# Editing an antibody Fv against a high-potential iron-sulfur protein

The target is a high-potential iron-sulfur protein from Alteromonadaceae.

Target sequence: MSHADRRKFLKMSGGALIGLTFSGVALRANAQEKVSPSDADAKALEYAEKSPVEGSTCSNCMYIDGAEGDAYRPCKAFAGRLVNSNGYCKIWVKLPG

Starting Fv, numbered sequentially along each chain: VH: QVQLQQSGPELVRPGASVKMSCKASGYNFTYFYMHWVKQRPGQALEWIGMIEPLTGETTLNQKFRGKATLNVDKSSNTAYMQLSSLTSEDSAVYYCARLLPPLHYWGQGTTLTVSS VL: DIQMTQSPASLSASVGETVTITCRASENKRILLTWYQQKQGKSPQLLVYNANNLAEGVPSRFSGSGSGTQFSLKINSLQPEDFGGYFCQHDDYDYITFGGGTKLEVK

Folding the sequences together gives this model.
């Protein structure tokens, strides 16, 4: 598991949380939103929810984060927003190994 | 239209600190990491680090720990870098950049001159 | 931390020649390799991303190749506007490293 993945899921908004009274529960930094294919950046990367390229999906792309097997996973290209594991975009690069 | 508009040139004395800015427009500021890069005259590019604008979390090149501090102001879509304890070796052009191919965009650079 | 070794550091060539610039990574890890052109006094301009994808608007005489630890940028039939600086960039998820650069000069 990468260091960045753990940070994204376990982060707290530092300034806001420091100034608040808490019951000791750490808040997640953000709820992760799904990438919409209609978003301007998704259009520019030609993101698709279902890959049109056999054998090439977000699940085996260098930019993929999160847990293998999840239907939607964080993607580094979208700054941690969720992509469909079966999806694809034009900067797809196969994970080595 | 994507724009990364950097603050103007700085002339400072050794030992001082400087804070430079990078104002983003034309895209969702929190959707991309913001990177900072140093280039001395005639030299290669040197990655300083990156900041996640939504959370303020930073990753720095170890060479710049204690030298550079990265921050953002989400309400103004502006990234900041502070350089401390300046020496002549800090004289360079400094770029902010969105470094996600093919969605690259580089600011125009801020020239810092450290001179006695 | 990955080191990127770019060669040659400088290169003289004539218009119409074909040249190749190389970058080698010290390790074979999650390597996303980018090529830039940089004219003197200007910001870098994207040429090739993910080793072999040509950026929009870049002439087809440019091509990138390689995988693992060895990467090349090839420029066929050099034009006058191709002289200048060239850099590779490696992105391994958490860290970016630039190659040392190549200055391409007219012979």
């Amino acid at each position: 598991m990468s260091h960045a993945d753990r940070r994204k899921f376990l982060k707290m908004s530092g300034g806001a949380l420091i100034g608040l009274t808490f019951s000791g529960v750490a808040l997640r930094a953000n709820a992760q939103e799904k990438v919409s294919p209609s978003d301007a950046d998704a259009k520019a990367l030609e993101y698709a929810e279902k890959s049109p390229v056999e054998g090439s999906t977000c699940s085996n792309c260098m930019y993929i984060d999160g847990a293998e097997g999840d239907a939607y996973r964080p993607c580094k290209a979208f700054a941690g927003r969720l992509v469909n594991s079966n999806g694809y975009c034009k900067i797809w690069v196969k994970l080595p190994g | 239209q994507v724009q990364l508009q950097q603050s103007g040139p700085e002339l400072v004395r050794p030992g001082a600190s400087v804070k430079m800015s990078c104002k983003a427009s034309g895209y969702n500021f929190t959707y991309f990491y913001m990177h900072w890069v140093k280039q001395r005259p005639g030299q290669a590019l040197e990655w300083i680090g990156m900041i996640e604008p939504l959370t303020g979390e930073t990753t720095l090149n170890q060479k710049f720990r204690g030298k550079a501090t990265l921050n953002v102001d989400k309400s103004s879509n502006t990234a900041y870098m502070q350089l401390s304890s300046l020496t002549s070796e800090d004289s360079a052009v400094y770029y902010c950049a969105r470094l996600l191919p093919p969605l690259h965009y580089w600011g125009q650079g801020t020239t810092l001159t450290v001179s006695s | 931390d990955i080191q990127m070794t770019q060669s040659p550091a400088s290169l003289s060539a004539s218009v119409g020649e074909t040249v190749t610039i190389t970058c080698r990574a010290s390790e074979n890890k999650r390597i996303l390799l980018t090529w830039y052109q940089q004219k003197q006094g200007k910001s870098p301009q994207l040429l090739v991303y993910n080793a072999n994808n040509l950026a929009e608007g870049v002439p087809s005489r440019f091509s990138g190749s390689g995988s693992g630890t060895q990467f090349s940028l090839k420029i066929n039939s050099l034009q006058p506007e191709d002289f200048g600086g060239y850099f590779c960039q490696h992105d391994d998820y958490d860290y970016i490293t630039f190659g040392g650069g190549t200055k391409l000069e007219v012979k």

All structures and binding effects here are computed, and would need confirming by experiment.

## Heavy Y31→R and E52→N

Problem: Heavy Y31, in CDR-H1, hydrogen-bonds to target E33 and rests against target R81. Heavy E52, in CDR-H2, forms a salt bridge with target K11. Do Y31→R and E52→N together raise predicted affinity?

Solution: Yes, predicted affinity improves, and this mutant becomes the template, the design on which further edits are made. Heavy R31 forms salt bridges with target E33 and D39, and it touches and makes a backbone hydrogen bond with target R81 despite their like charges. Heavy N52 hydrogen-bonds to the target A79 backbone. Either edit could account for the gain.

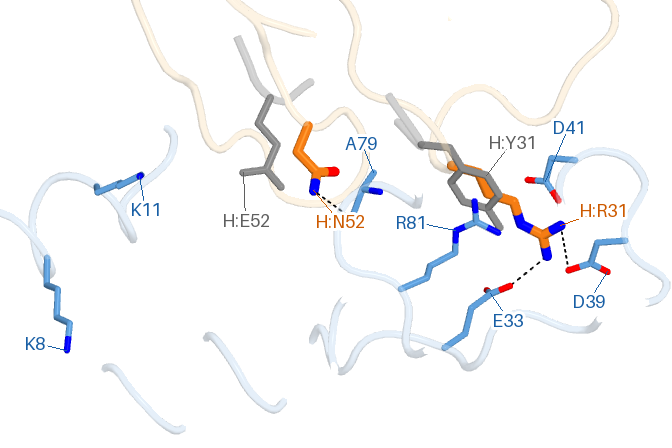
Heavy Y31→R and E52→N with target K11, E33, D39, A79 and R81, showing old side chains in gray, new ones in orange and target residues in blue. These views use one predicted model apiece and draw its polar contacts as dashes; only those that persist from model to model count as bonds in the text.

## Heavy E57→D

Problem: In the template, heavy E57 of CDR-H2 has no lasting contact with the target. Should the E57→D mutant be expected to bind worse?

Solution: No, it should bind about the same, so the template stays. Aspartate makes no lasting contact either, and shortening an unengaged acid probably matters little.

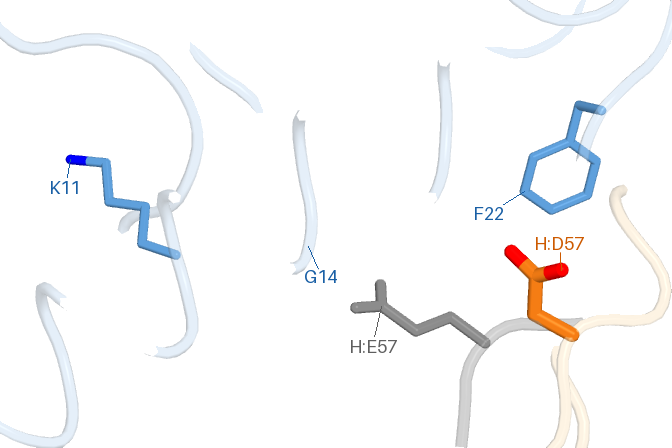
Heavy E57→D with target K11, G14 and F22.

## Heavy P102→Q

Problem: Heavy P102, in CDR-H3, lies against target K90. True or false: P102→Q makes the Fv a weaker binder in the model.

Solution: True, predicted binding weakens, and proline stays. Glutamine touches target I91 instead and the Fv shifts, parting heavy L103 from target A44 and light Y49 from target I91. Proline's rigid ring may hold the loop in a shape that fits.

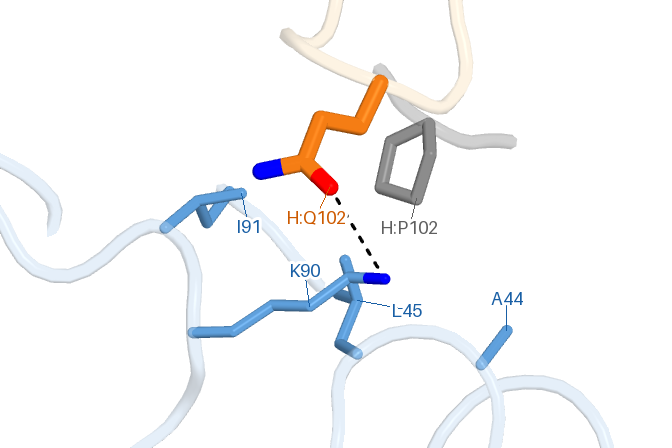
Heavy P102→Q with target A44, L45, K90 and I91.

## Heavy R31→D

Problem: Heavy R31 pairs with target E33 and D39 and lies against target R81. How is the R31→D mutant predicted to bind compared with the template?

Solution: It is predicted to bind far more weakly, and is set aside. No reliable binding arrangement emerges, so there are no new contacts to read. Aspartate probably replaces attraction to the target's acids with repulsion.

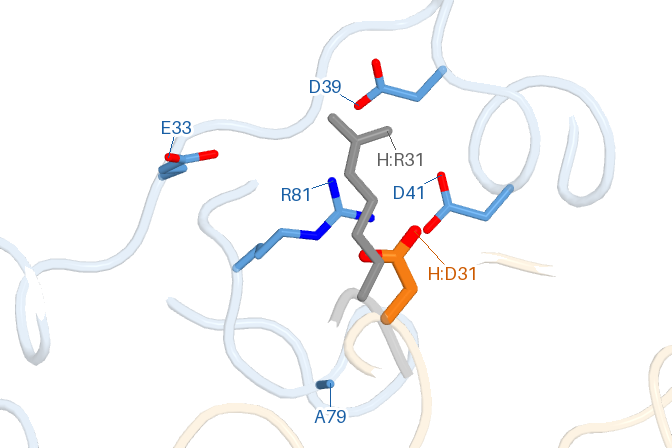
Heavy R31→D with target E33, D39, D41 and R81.

## Heavy L100→Y

Problem: Heavy L100, in CDR-H3, nestles against target A77 and I91. If L100→Y were the only difference from the template, would predicted binding remain the same?

Solution: No, it would decrease, so leucine stays. Tyrosine meets target Y63 instead, and the Fv repositions. New contacts from heavy P102 to target L45, and from light R30 and L32 to target M62, do not compensate. The ring may be too bulky for leucine's nonpolar niche.

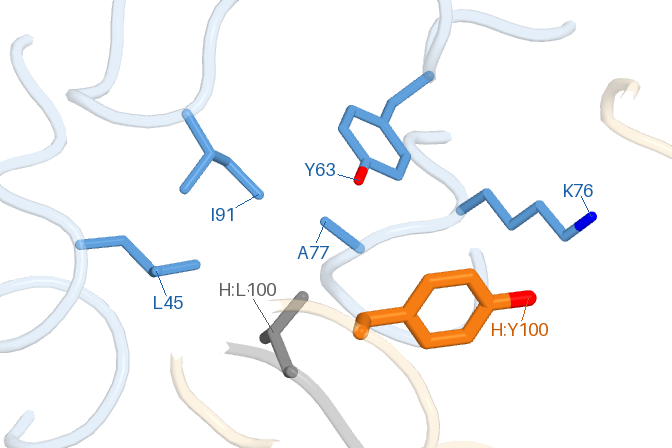
Heavy L100→Y with target L45, Y63, A77 and I91.

## Heavy Y33→S

Problem: Heavy Y33, in CDR-H1, packs against target K76 and A79. Is Y33→S a gain-of-affinity edit in the model?

Solution: No, it reduces predicted affinity, and the template is unchanged. Serine only grazes target A79, and heavy R31 loses its backbone hydrogen bond with target R81. Serine keeps a hydroxyl, so the loss probably reflects the missing ring's reach and surface.

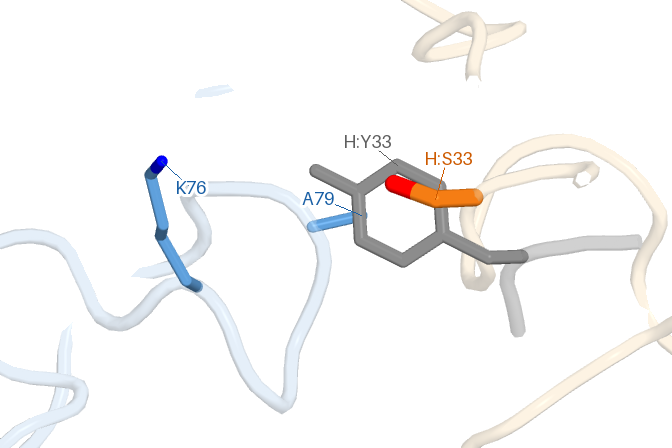
Heavy Y33→S with target K76 and A79.

## Heavy N52→E and G56→A

Problem: Heavy N52 hydrogen-bonds to the target A79 backbone, while heavy G56, also in CDR-H2, has no consistent target contact. Should we expect a mutant with N52→E and G56→A to bind worse than the template?

Solution: Yes, it is predicted to bind worse, and neither edit is kept. The restored glutamate trades the backbone bond for a salt bridge with target R28, and the alanine stays unengaged. The lost bond may be the cause, but replacing glycine could also strain the loop, and this pair cannot separate the two.

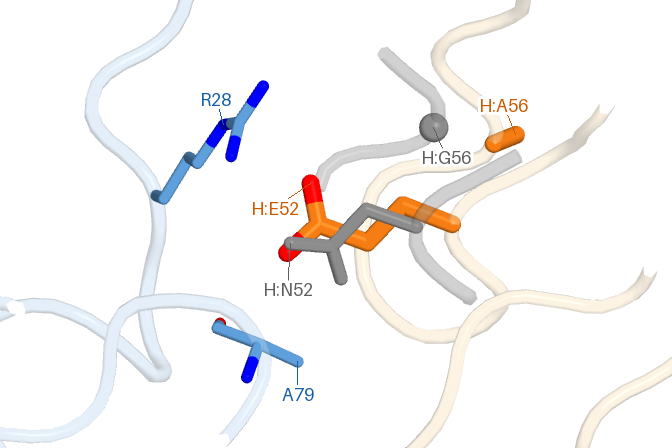
Heavy N52→E and G56→A with target R28 and A79.

## Light Y49→N

Problem: Light Y49, a framework residue, leans on target I91. True or false: Y49→N weakens predicted binding.

Solution: True, and by a wide margin, so tyrosine stays. Asparagine finds no steady partner and the Fv moves. Heavy P102 slides from target K90 to I91, and heavy L103 leaves target A44. The heavy E57→D mutant lost the same tyrosine contact at no evident cost, so the ring may matter more as a support for neighboring CDR-H3.

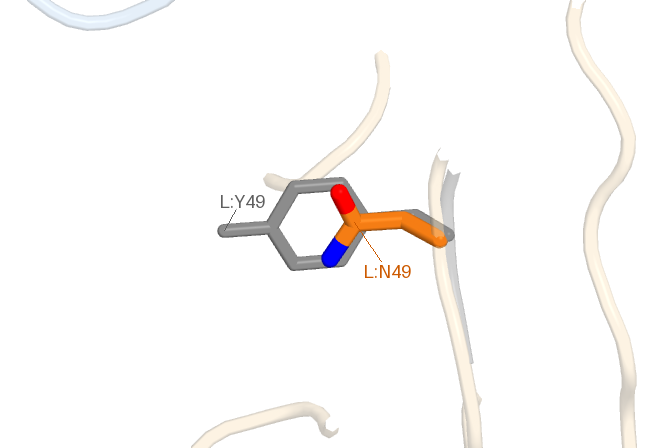
Light Y49→N, with the old binder overlaid on the new pose and no target residue near enough to draw.

## Heavy R31→E

Problem: Heavy R31 still bridges target E33 and D39, alongside target R81. Describe the predicted binding of the R31→E mutant relative to the template.

Solution: Predicted binding is much weaker, and arginine stays. As with aspartate, the model cannot place the Fv with confidence. Two acids of different lengths fare alike, which points to negative charge as the likely trouble.

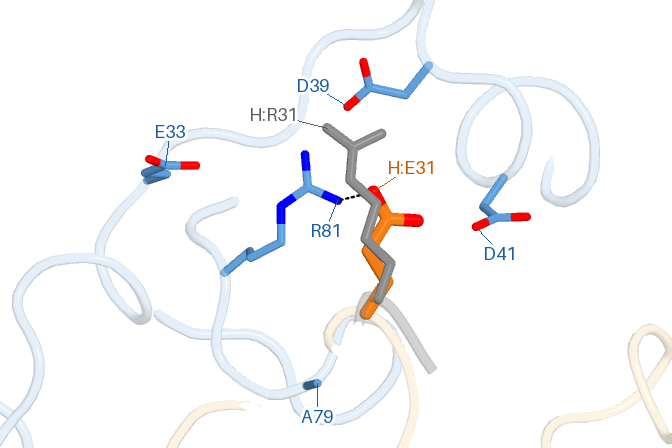
Heavy R31→E with target E33, D39, D41 and R81.

## Heavy L54→R

Problem: Heavy L54, in CDR-H2, makes no persistent target contact in the template. With L54→R as the sole change, would predicted binding stay the same?

Solution: No, it would increase, and this mutant becomes the template. Arginine hydrogen-bonds to the target A79 backbone, probably because it offers length and donor groups that leucine lacks. Heavy R31 also settles against target D39 and D41, and light R30 against target M62, although light Y49 leaves target I91.

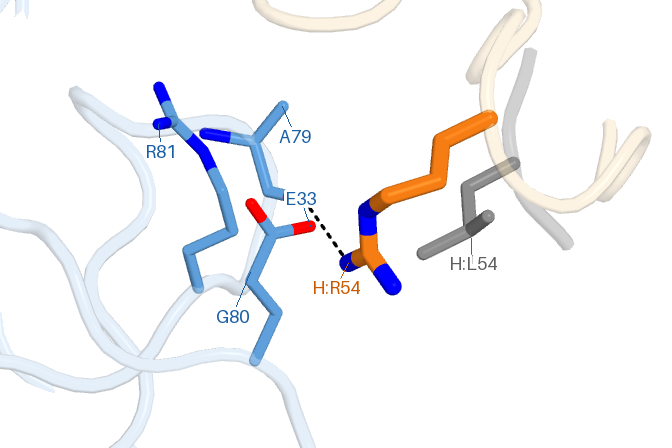
Heavy L54→R with target E33, A79, G80 and R81.

## Heavy N52→V

Problem: Heavy N52 now shares the target A79 backbone with heavy R54, each making a hydrogen bond. Does N52→V improve predicted affinity?

Solution: No, predicted affinity falls sharply, and asparagine stays. Valine hardly reaches target A79, and heavy R54 loses its bond there too. Neither valine nor charged glutamate offers a side-chain donor, which suggests that asparagine's amide helps anchor this loop.

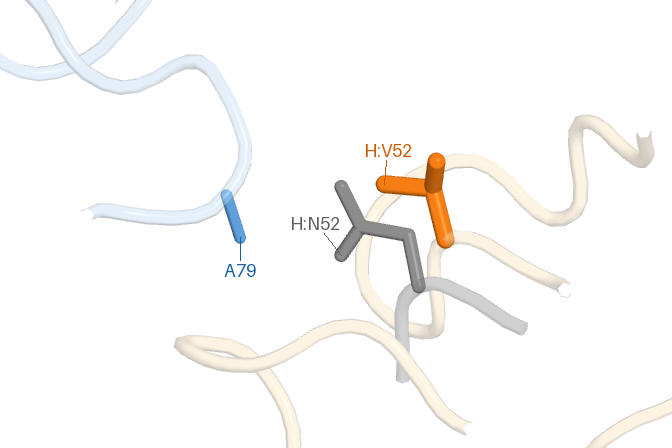
Heavy N52→V with target A79.

## Light Y93→K

Problem: Light Y93, in CDR-L3, lies along target Y63, I64 and D65. It hydrogen-bonds to target D65 and the I64 backbone, and makes a backbone bond with target K76. Should the Y93→K mutant be predicted to bind worse than the template?

Solution: No, it should bind about equally, and the template stands. Lysine keeps the bond to target I64, forms a salt bridge with D65 and touches K76. That charge pair may offset the lost ring and heavy R31's reduced contact with target D39 and D41.

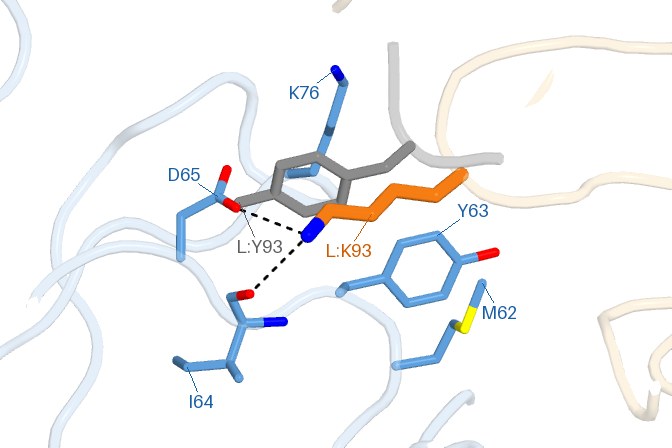
Light Y93→K with target Y63, I64, D65 and K76.

## Heavy R31→K

Problem: In this template, heavy R31 forms salt bridges with target D39 and D41 and lies against target R81. True or false: R31→K lowers predicted affinity.

Solution: False; predicted binding barely shifts, and arginine is retained. Lysine pairs with target E33, touches D41 and R81, and preserves the backbone bond with R81. Positive charge seems to matter more than which acid it reaches.

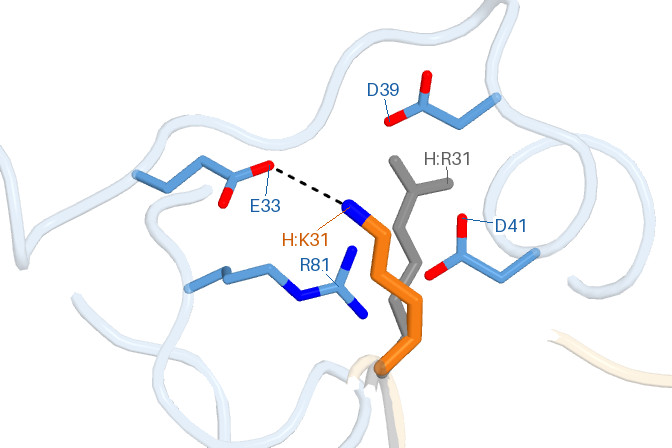
Heavy R31→K with target E33, D39, D41 and R81, with the old binder overlaid on the new pose.

## Heavy F32→Y

Problem: Heavy F32, in CDR-H1, rests on target D41. How does the F32→Y mutant compare with the template in predicted binding?

Solution: It is predicted to bind far more tightly, and becomes the template. Tyrosine rests on the same aspartate. Light N50 gains a hydrogen bond to target Y63, while heavy L100 leaves target Y63 and heavy L103 leaves target L45. A hydroxyl may suit the polar surroundings, but the contacts do not explain so large a gain.

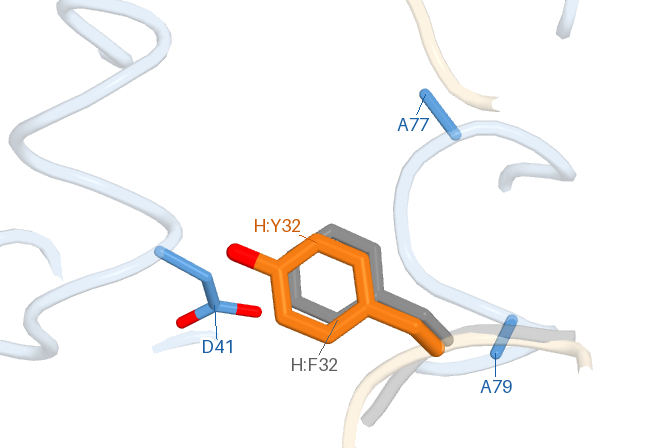
Heavy F32→Y with target D41, A77 and A79.

## Heavy R54→V

Problem: Heavy R54 now hydrogen-bonds to the backbones of target N30 and A79, close to the like-charged target R81. If R54→V were the only change, would predicted binding hold steady?

Solution: No, it would decrease, so arginine stays. Valine makes no lasting contact, the Fv shifts, and heavy R31 loses its salt bridge with target D41. Like leucine, valine cannot donate side-chain hydrogen bonds, and those bonds apparently outweigh any repulsion from target R81.

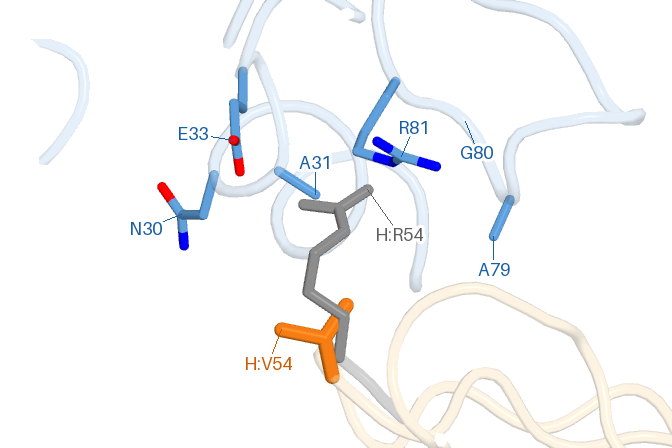
Heavy R54→V with target N30, A31, A79 and R81.

## What this target wants from a binder

The best design carries heavy Y31→R, F32→Y, E52→N and L54→R. It has a confidently modelled interface and is predicted to bind far better than the starting Fv.

Final Fv: VH: QVQLQQSGPELVRPGASVKMSCKASGYNFTRYYMHWVKQRPGQALEWIGMINPRTGETTLNQKFRGKATLNVDKSSNTAYMQLSSLTSEDSAVYYCARLLPPLHYWGQGTTLTVSS VL: DIQMTQSPASLSASVGETVTITCRASENKRILLTWYQQKQGKSPQLLVYNANNLAEGVPSRFSGSGSGTQFSLKINSLQPEDFGGYFCQHDDYDYITFGGGTKLEVK

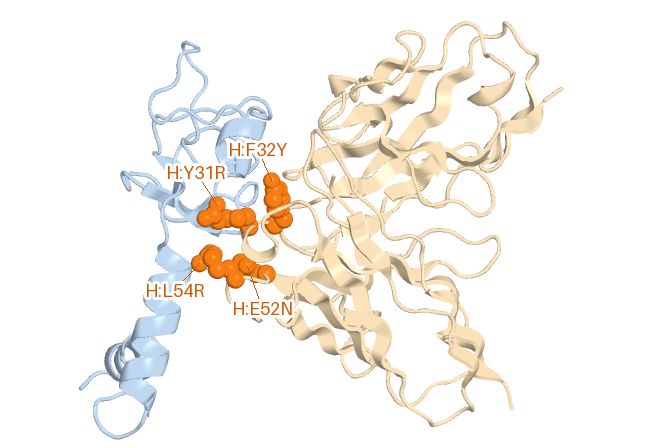
The final complex, with the target in pale blue, the binder in pale orange and side chains that differ from the start as orange spheres.

The predictions favor arginine or lysine at heavy 31, facing target E33, D39 and D41. Beside it they favor tyrosines, at heavy 32 against target D41 and at heavy 33 against target K76 and A79. In CDR-H2 they favor hydrogen-bond donors for the target backbone: heavy N52 for A79, and heavy R54 for N30 and A79. CDR-H3 does best with leucine at heavy 100 on target A77 and proline at heavy 102 on target K90.

In the light chain, the predictions favor keeping the ring of Y49, while position 93 accepts tyrosine or lysine facing target D65. Light R30, L32 and N50 cover target M62, Y63 and V93, and light D91 pairs with target K76, but these positions are untested. Heavy 57 tolerates either acid.

The edits most strongly disfavored are an acid at heavy 31, valine at heavy 52 and asparagine at light 49. The predictions also argue against serine at heavy 33, a short nonpolar side chain at heavy 54, tyrosine at heavy 100 and glutamine at heavy 102.